# A minibinder against an integrase DNA-binding domain

The starting design, a 93-residue minibinder, lays its third, fourth and fifth helices against a mostly helical face of an integrase DNA-binding domain-containing protein from Novosphingobium. Its tail runs beside a target strand. All structures and effects on binding here are computational predictions, not measurements.

Target: MPLKELEVKYAPRRQRPYKLSDGGGLHVLVQPNGSKLWRLKYRFNGKEKLLSFGKYPDVTLATARAKRGEAKALLADGVDPAALRQAEQKEPSVGFGDCLTGSTMPFRRHDR

Starting design: SRRERREYARRVVERVAAGPLSEREIDRIAREAVRRLSPRELMKLLGKIAQTPMGRRQYLRIARRIGEYSPEFREYYRRWMRGVRVPGDPPPQ

Here is the predicted structure of the unmutated complex.
């Protein structure tokens, strides 16, 4: 059964972390401190992998589902959905969106 | 055709994986890729590049240039990347 928005909104805290599944590998992880994290469980090259999509409510159920769809399309094409994020991590805070490198000095020396 | 685009994309990945590219070569590849490939096909191309060691080293230079030539792809890519985390990422702000 797919999740409803109110089920995520009112999911209670418990002493242990637990998951509410939306199907297709998407779930929200409800942590004891009350945080609610969207995660996608998938397989790539025979390995089980996990991708996080961010916190509810900043990331809505509809957004999490859209990201699952994009990840599934990449998997169908032989692309690990994590690969693009991992490639950006080579220079933290520097990416396609033109973010400045967060913890480093201006990168004048890296022009090469 | 789909076959031609797939073959073109394969050749680009092979070229990028083979060694460092000059800024001129990156510009030429980005311009041609944007002309030939849809935003989804560009996302696949970058994903394939990112899965090779040399491609990872020059990923940002290539991805940025593609985004400069395709605002549609830049927005598509940005929407995908917003909020996405892998194990070991810093906590969200």
């Amino acid at each position: 059964m797919p999740l409803k928005e109110l089920e995520v909104k009112y999911a209670p805290r418990r002493q242990r972390p637990y998951k509410l599944s939306d199907g297709g590998g998407l779930h929200v992880l409800v942590q004891p401190n009350g945080s609610k994290l969207w995660r996608l469980k998938y397989r790539f090259n025979g390995k089980e992998k996990l991708l996080s999509f961010g916190k509810y409510p900043d990331v809505t159920l509809a957004t999490a589902r859209a990201k699952r769809g994009e990840a599934k399309a990449l998997l169908a094409d032989g692309v690990d959905p994590a690969a693009l994020r991992q490639a950006e991590q080579k220079e933290p805070s520097v990416g396609f969106g033109d973010c400045l490198t967060g913890s480093t000095m201006p990168f004048r020396r890296h022009d090469r | 055709s789909r076959r031609e685009r797939r073959e073109y994309a394969r050749r680009v990945v092979e070229r990028v994986a083979a060694g460092p590219l000059s800024e001129r070569e990156i510009d030429r590849i980005a311009r041609e890729a944007v002309r030939r490939l849809s935003p989804r096909e560009l996302m696949k191309l970058l994903g394939k590049i990112a899965q090779t060691p040399m491609g990872r080293r020059q990923y940002l230079r290539i991805a940025r240039r593609i985004g400069e030539y395709s605002p549609e792809f830049r927005e598509y890519y940005r929407r995908w990347m917003r909020g996405v985390r892998v194990p070991g990422d810093p906590p969200p702000q």

## Helix 4 and the tail

Trial 1 makes Y69R in binder helix 4, where Tyr69 has no steady target contact. The change seems to hurt predicted binding. Arg69 finds no partner either, so any effect is probably indirect, and the starting design remains the current lead.

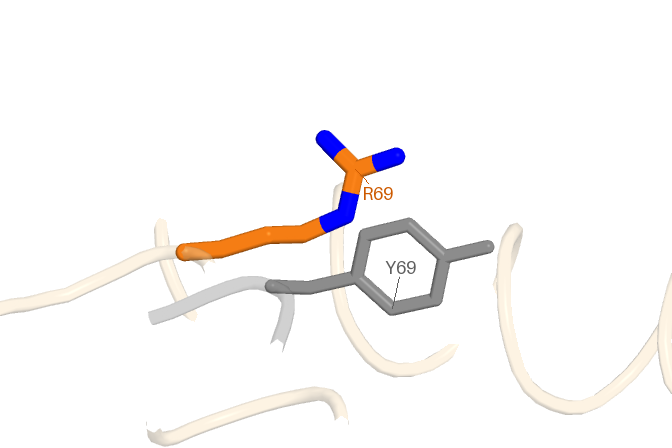
Y69R, with the old side chain gray and the new one orange; target residues, blue in the close-ups, are too distant to appear here. The close-ups each come from a single predicted structure, whose polar contacts are dashed; the text counts only contacts that most of the models share.

Trial 2 combines Y59F, R85Y and P92Q. Tyr59 in helix 4 rests on target Leu84 and Ala87. In the tail, Arg85 pairs backbones with target Ser52, and Pro92 lies against target Lys55. The set is predicted to be a large setback for binding. Phe59 and Tyr85 keep the old contacts, but Gln92 lets go, and binder Trp80 loses target Leu51 and Phe53. A disturbed strand contact may be responsible, though no single substitution can be blamed.

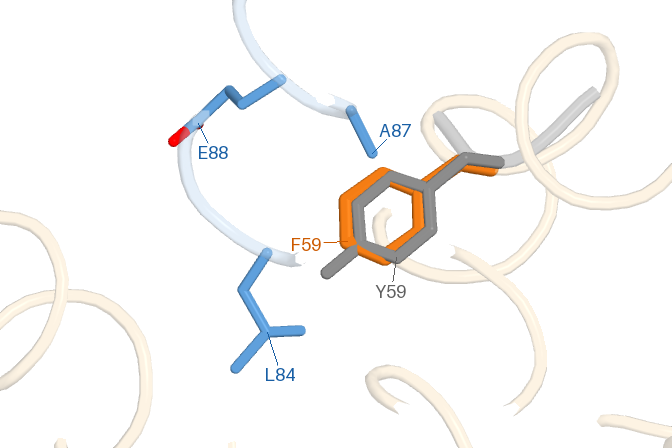
Y59F with target Leu84, Ala87 and Glu88.

Trial 3 makes M54Q, L60N and P87D. In helix 4, Met54 has no steady partner, while Leu60 contacts target Glu88, Glu91 and Val94. Pro87 in the tail grazes target Leu50. The variant is predicted to perform better than the current lead and replaces it. Asn60 stays on Val94 and hydrogen-bonds to the Glu91 backbone, while the other positions engage no more than before. An amide plausibly suits this polar stretch, but the credit belongs to the group.

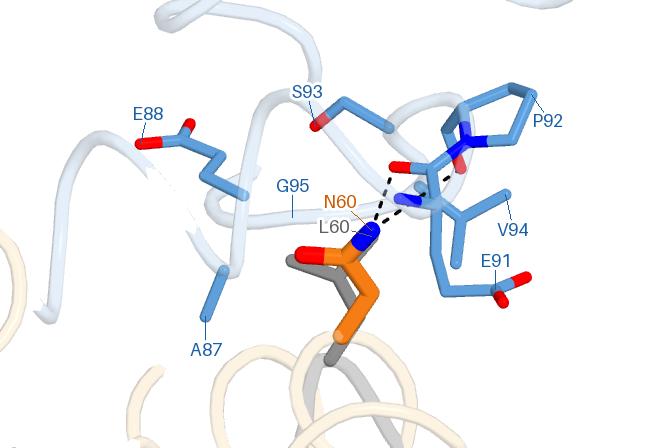
L60N with target residues including Glu88, Glu91 and Val94.

Trial 4 makes P92S, removing a proline that now both touches target Lys55 and hydrogen-bonds to it through the backbone. The change seems to do nothing to predicted binding. Ser92 has no steady contact, suggesting that this attachment is dispensable.

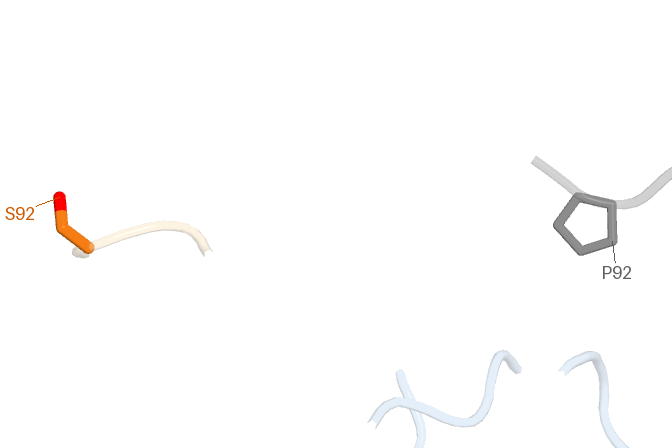
P92S, with the old binder laid onto the new pose and no target residue near enough to draw.

## Helix 5 and its surroundings

Trial 5 combines R64M, Y77I and Q93E. Arg64 in helix 4 touches target Val94 and hydrogen-bonds to its backbone. Tyr77 in helix 5 lies against target Leu84, Phe96 and Leu100 and hydrogen-bonds to Glu88, while the backbone of terminal Gln93 bonds to target Lys55. Together they are a large setback for predicted binding, and the model can no longer place the binder with confidence. Losing the broad tyrosine ring is a possible cause that this trial cannot isolate.

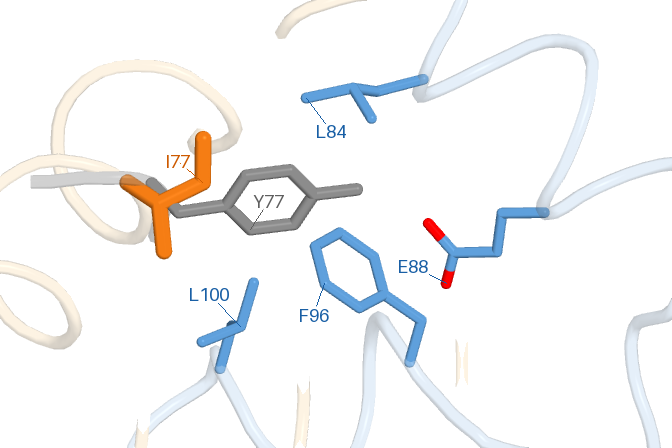
Y77I with target Leu84, Glu88, Phe96 and Leu100.

Trial 6 makes F73D in helix 5, where Phe73 only brushes target Phe96. The variant is expected to perform worse than the current lead. Asp73 is just as marginal a contact, and binder Gly83 loses its backbone bond to target Gly54. The ring may support the binder's own fold in a way a small charged group cannot.

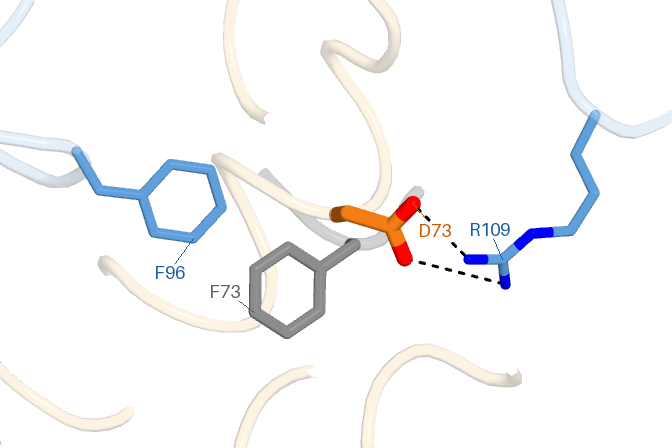
F73D with target Phe96 and Arg109.

Trial 7 makes Y76R, replacing a helix 5 tyrosine that just reaches target Glu70. The change seems to help predicted binding and is carried forward. Arg76 forms a salt bridge with Glu70, and binder Trp80 gains target Leu74. Pairing a long, positive side chain with the carboxylate apparently outweighs losses along helix 3, including the bridge from binder Lys44 to target Asp77.

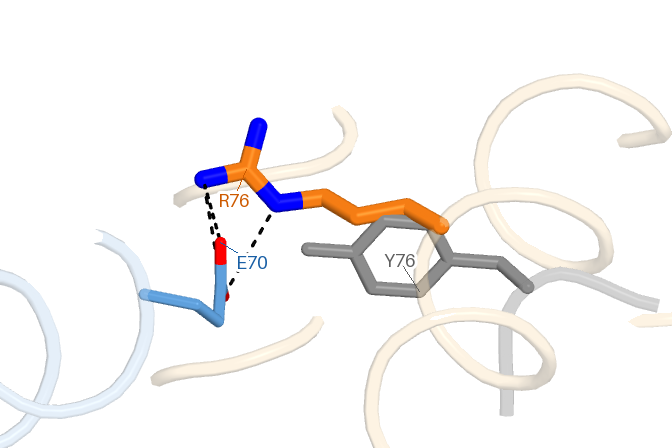
Y76R with target Glu70.

Trial 8 makes W80F in helix 5. Trp80 contacts target Leu51, Phe53, Lys67, Glu70, Ala71, Leu74 and Pro81, and its backbone bonds to Lys67. In this binder, the substitution is a predicted improvement and joins the current lead. Phe80 gives up Leu51, Phe53 and Pro81 but retains the rest, while binder Val84 picks up Leu51. The smaller ring may sit more comfortably against the target helix, despite touching less.

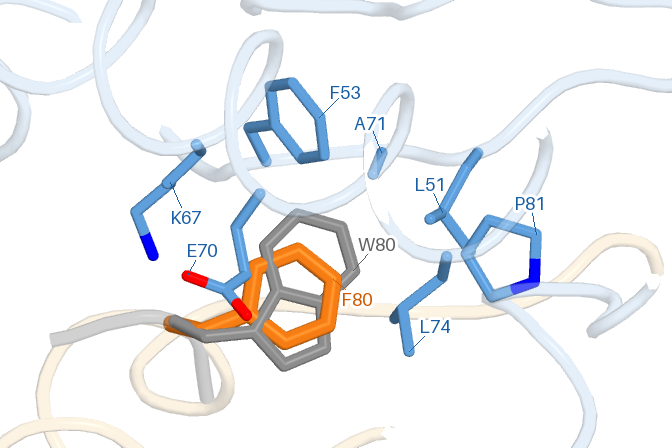
W80F with target residues including Leu51, Phe53, Lys67, Ala71 and Leu74.

Trial 9 combines K48N, R64M and R82N. Lys48 in helix 3 bonds to the backbone of target Asp77 and touches Val79. Arg64 now rests on target Phe96, and the backbone of tail residue Arg82 bonds to target Lys67. The variant is predicted to perform on par with the current lead, which stays. The pose shifts, leaving Asn48 barely on Val79 and Met64 against target Phe107. Asn82 preserves the Lys67 bond, as a main-chain interaction allows.

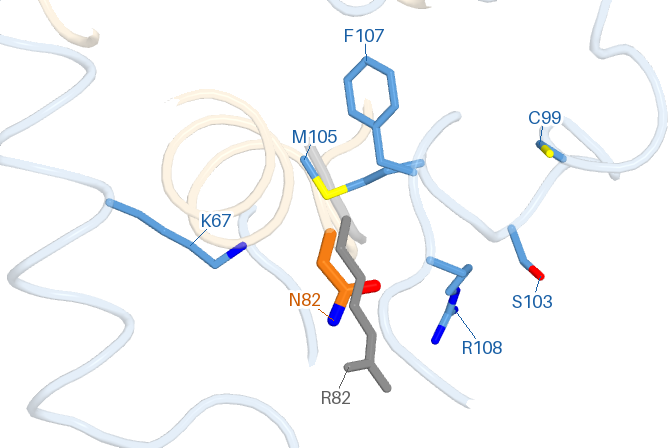
R82N with target residues including Lys67, Met105 and Phe107.

Trial 10 makes F80Y, adding a hydroxyl to the ring that lies on target Lys67, Glu70, Ala71 and Leu74. The change seems to leave predicted binding as it was. Tyr80 loses Ala71 but hydrogen-bonds to the backbone of target Pro81. The site appears to accommodate the hydroxyl without net benefit, and Phe80 stays.

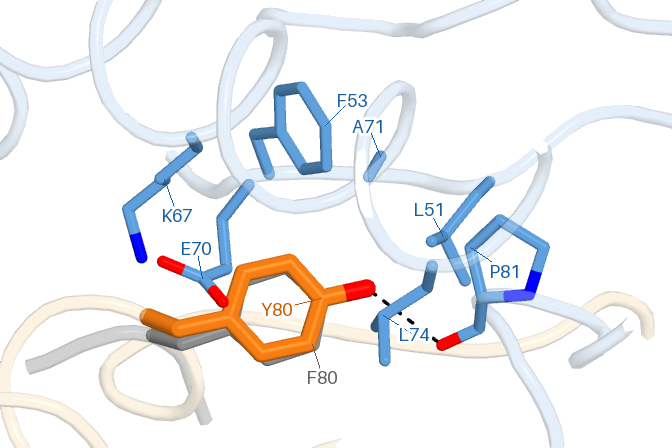
F80Y with target residues including Lys67, Ala71, Leu74 and Pro81.

## Around target Glu88 and Phe96

Trial 11 makes R56H in helix 4, where Arg56 skims target Ala87 and Lys90. It is a neutral change for predicted binding. His56 settles against target Gln86 and Ala87, while binder Asn60 loses its bond to target Glu91, so gain and loss may cancel.

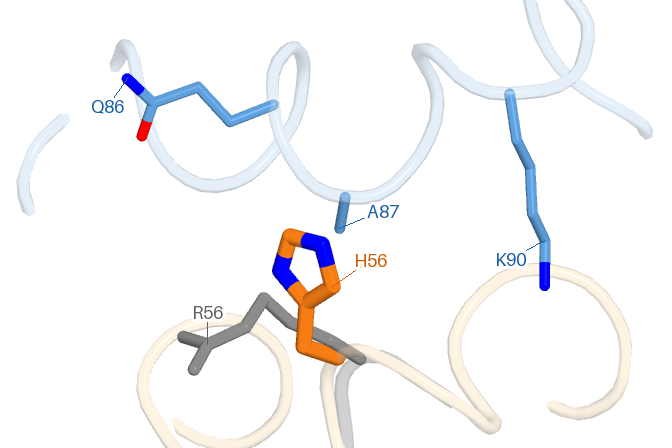
R56H with target Gln86, Ala87 and Lys90.

Trial 12 combines Y77K, R85H and D87E. Tyr77 lies on target Leu84, Arg85 pairs backbones with target Ser52, and Asp87 touches target Leu50. The variant is predicted to perform worse than the current lead. In a shifted pose, Lys77 trades Leu84 for a salt bridge with target Glu88, His85 keeps the pairing, and Glu87 moves to Ser52. Binder Ala50 and Gln51 both leave target Ala83. The new bridge may not repay the lost packing, although the substitutions cannot be separated.

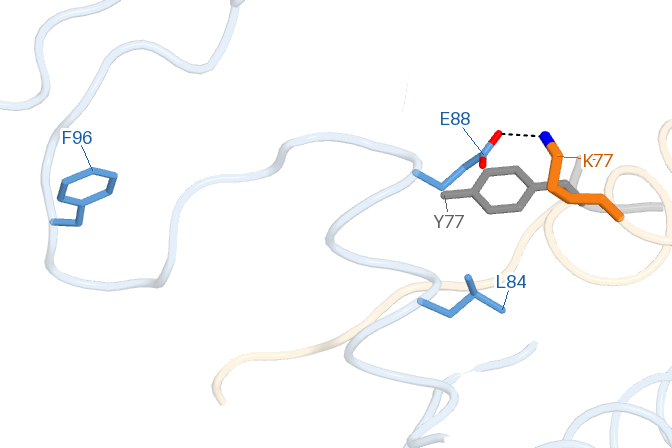
Y77K with target Leu84, Glu88 and Phe96.

Trial 13 makes R74M in helix 5, where Arg74 leans on target Phe96. The change seems to have no appreciable effect on predicted binding. Met74 makes no steady contact, so this peripheral interaction probably contributes little.

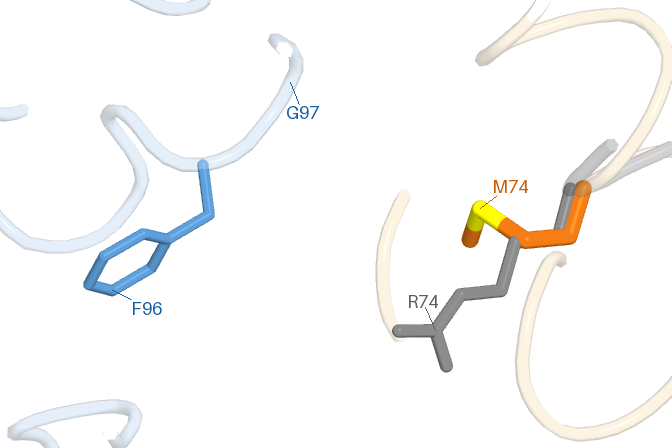
R74M with target Phe96 and Gly97.

## Along the target helices from Lys67 to Glu88

Trial 14 combines K48M, Y59F and R82K. Lys48 contacts target Asp77 and Val79, Tyr59 rests on target Ala87 and Glu88, and Arg82 bonds through its backbone to target Lys67. The set is predicted to be neutral for binding. Met48 keeps only Val79, Phe59 adds target Leu84, and Lys82 retains the backbone bond. Neither the lysine charge at 48 nor the hydroxyl at 59 appears essential here.

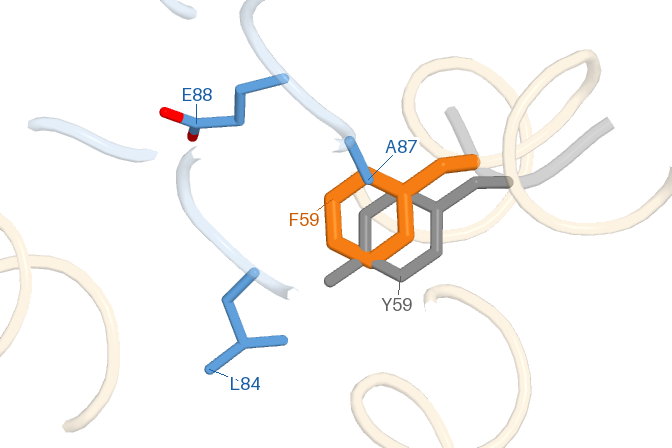
Y59F with target Leu84, Ala87 and Glu88.

Trial 15 makes F80I, replacing the ring that covers target Lys67, Glu70, Ala71 and Leu74. The variant is predicted to perform far worse than the current lead. Ile80 touches only Glu70 and loses the backbone bond to Lys67, while binder Lys48 detaches from target Asp77 and Val79. A short, branched side chain probably cannot fill the space that all three aromatic residues reach.

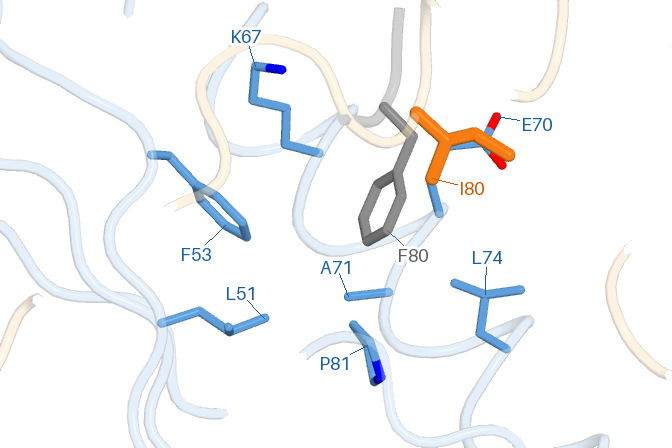
F80I with target residues including Lys67, Glu70, Ala71 and Leu74.

Trial 16 makes R40Y in helix 3, where Arg40 now only grazes target Ala73. The change seems to make no difference to predicted binding. Tyr40 lies on target Ala73 and Leu74 and hydrogen-bonds to Asp77 and the Ala73 backbone. Binder Phe80 loses Leu74, however, which may offset those gains.

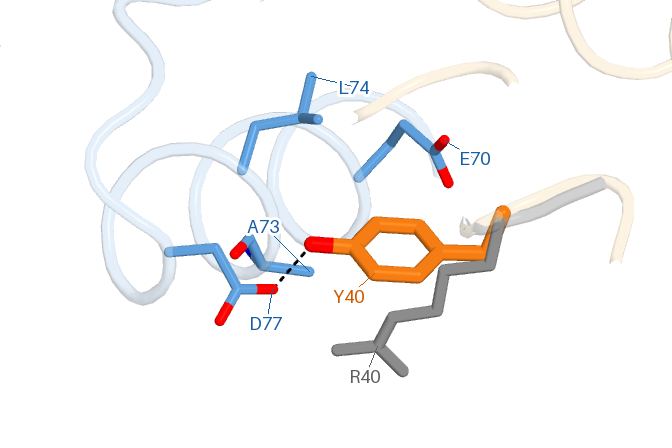
R40Y with target Glu70, Ala73, Leu74 and Asp77.

## What the target wants

The best design is that of trial 8, carrying M54Q, L60N, Y76R, W80F and P87D. It is predicted to bind far better than the start, with a confidently modelled interface.

Final design: SRRERREYARRVVERVAAGPLSEREIDRIAREAVRRLSPRELMKLLGKIAQTPQGRRQYNRIARRIGEYSPEFRERYRRFMRGVRVDGDPPPQ

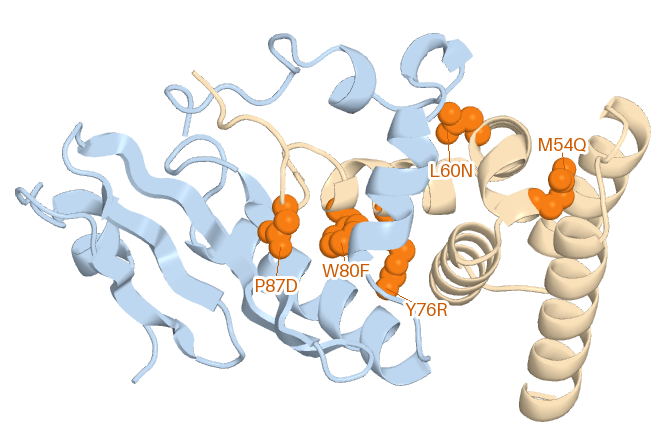
The final complex, with the target pale blue, the binder pale orange and side chains that differ from the start as orange spheres.

The predictions favor an aromatic ring at binder position 80, against the target helix from Lys67 to Leu74, with phenylalanine or tyrosine preferred to tryptophan. They also favor arginine at 76, opposite target Glu70. Asn60 near the target's Glu88 and Glu91 backbones and Tyr77 on target Leu84 look useful, although both were changed only in combinations.

Binder positions 82 and 85 bond to target Lys67 and Ser52 through the main chain. Position 82 accepts varied polar side chains, whereas both sets that replace Arg85 fare worse. Positions 40, 56, 74 and 92 tolerate the substitutions tried.

The predictions argue against isoleucine at 80, and against charged replacements for Tyr69 and Phe73, even though those residues have little or no contact with the target.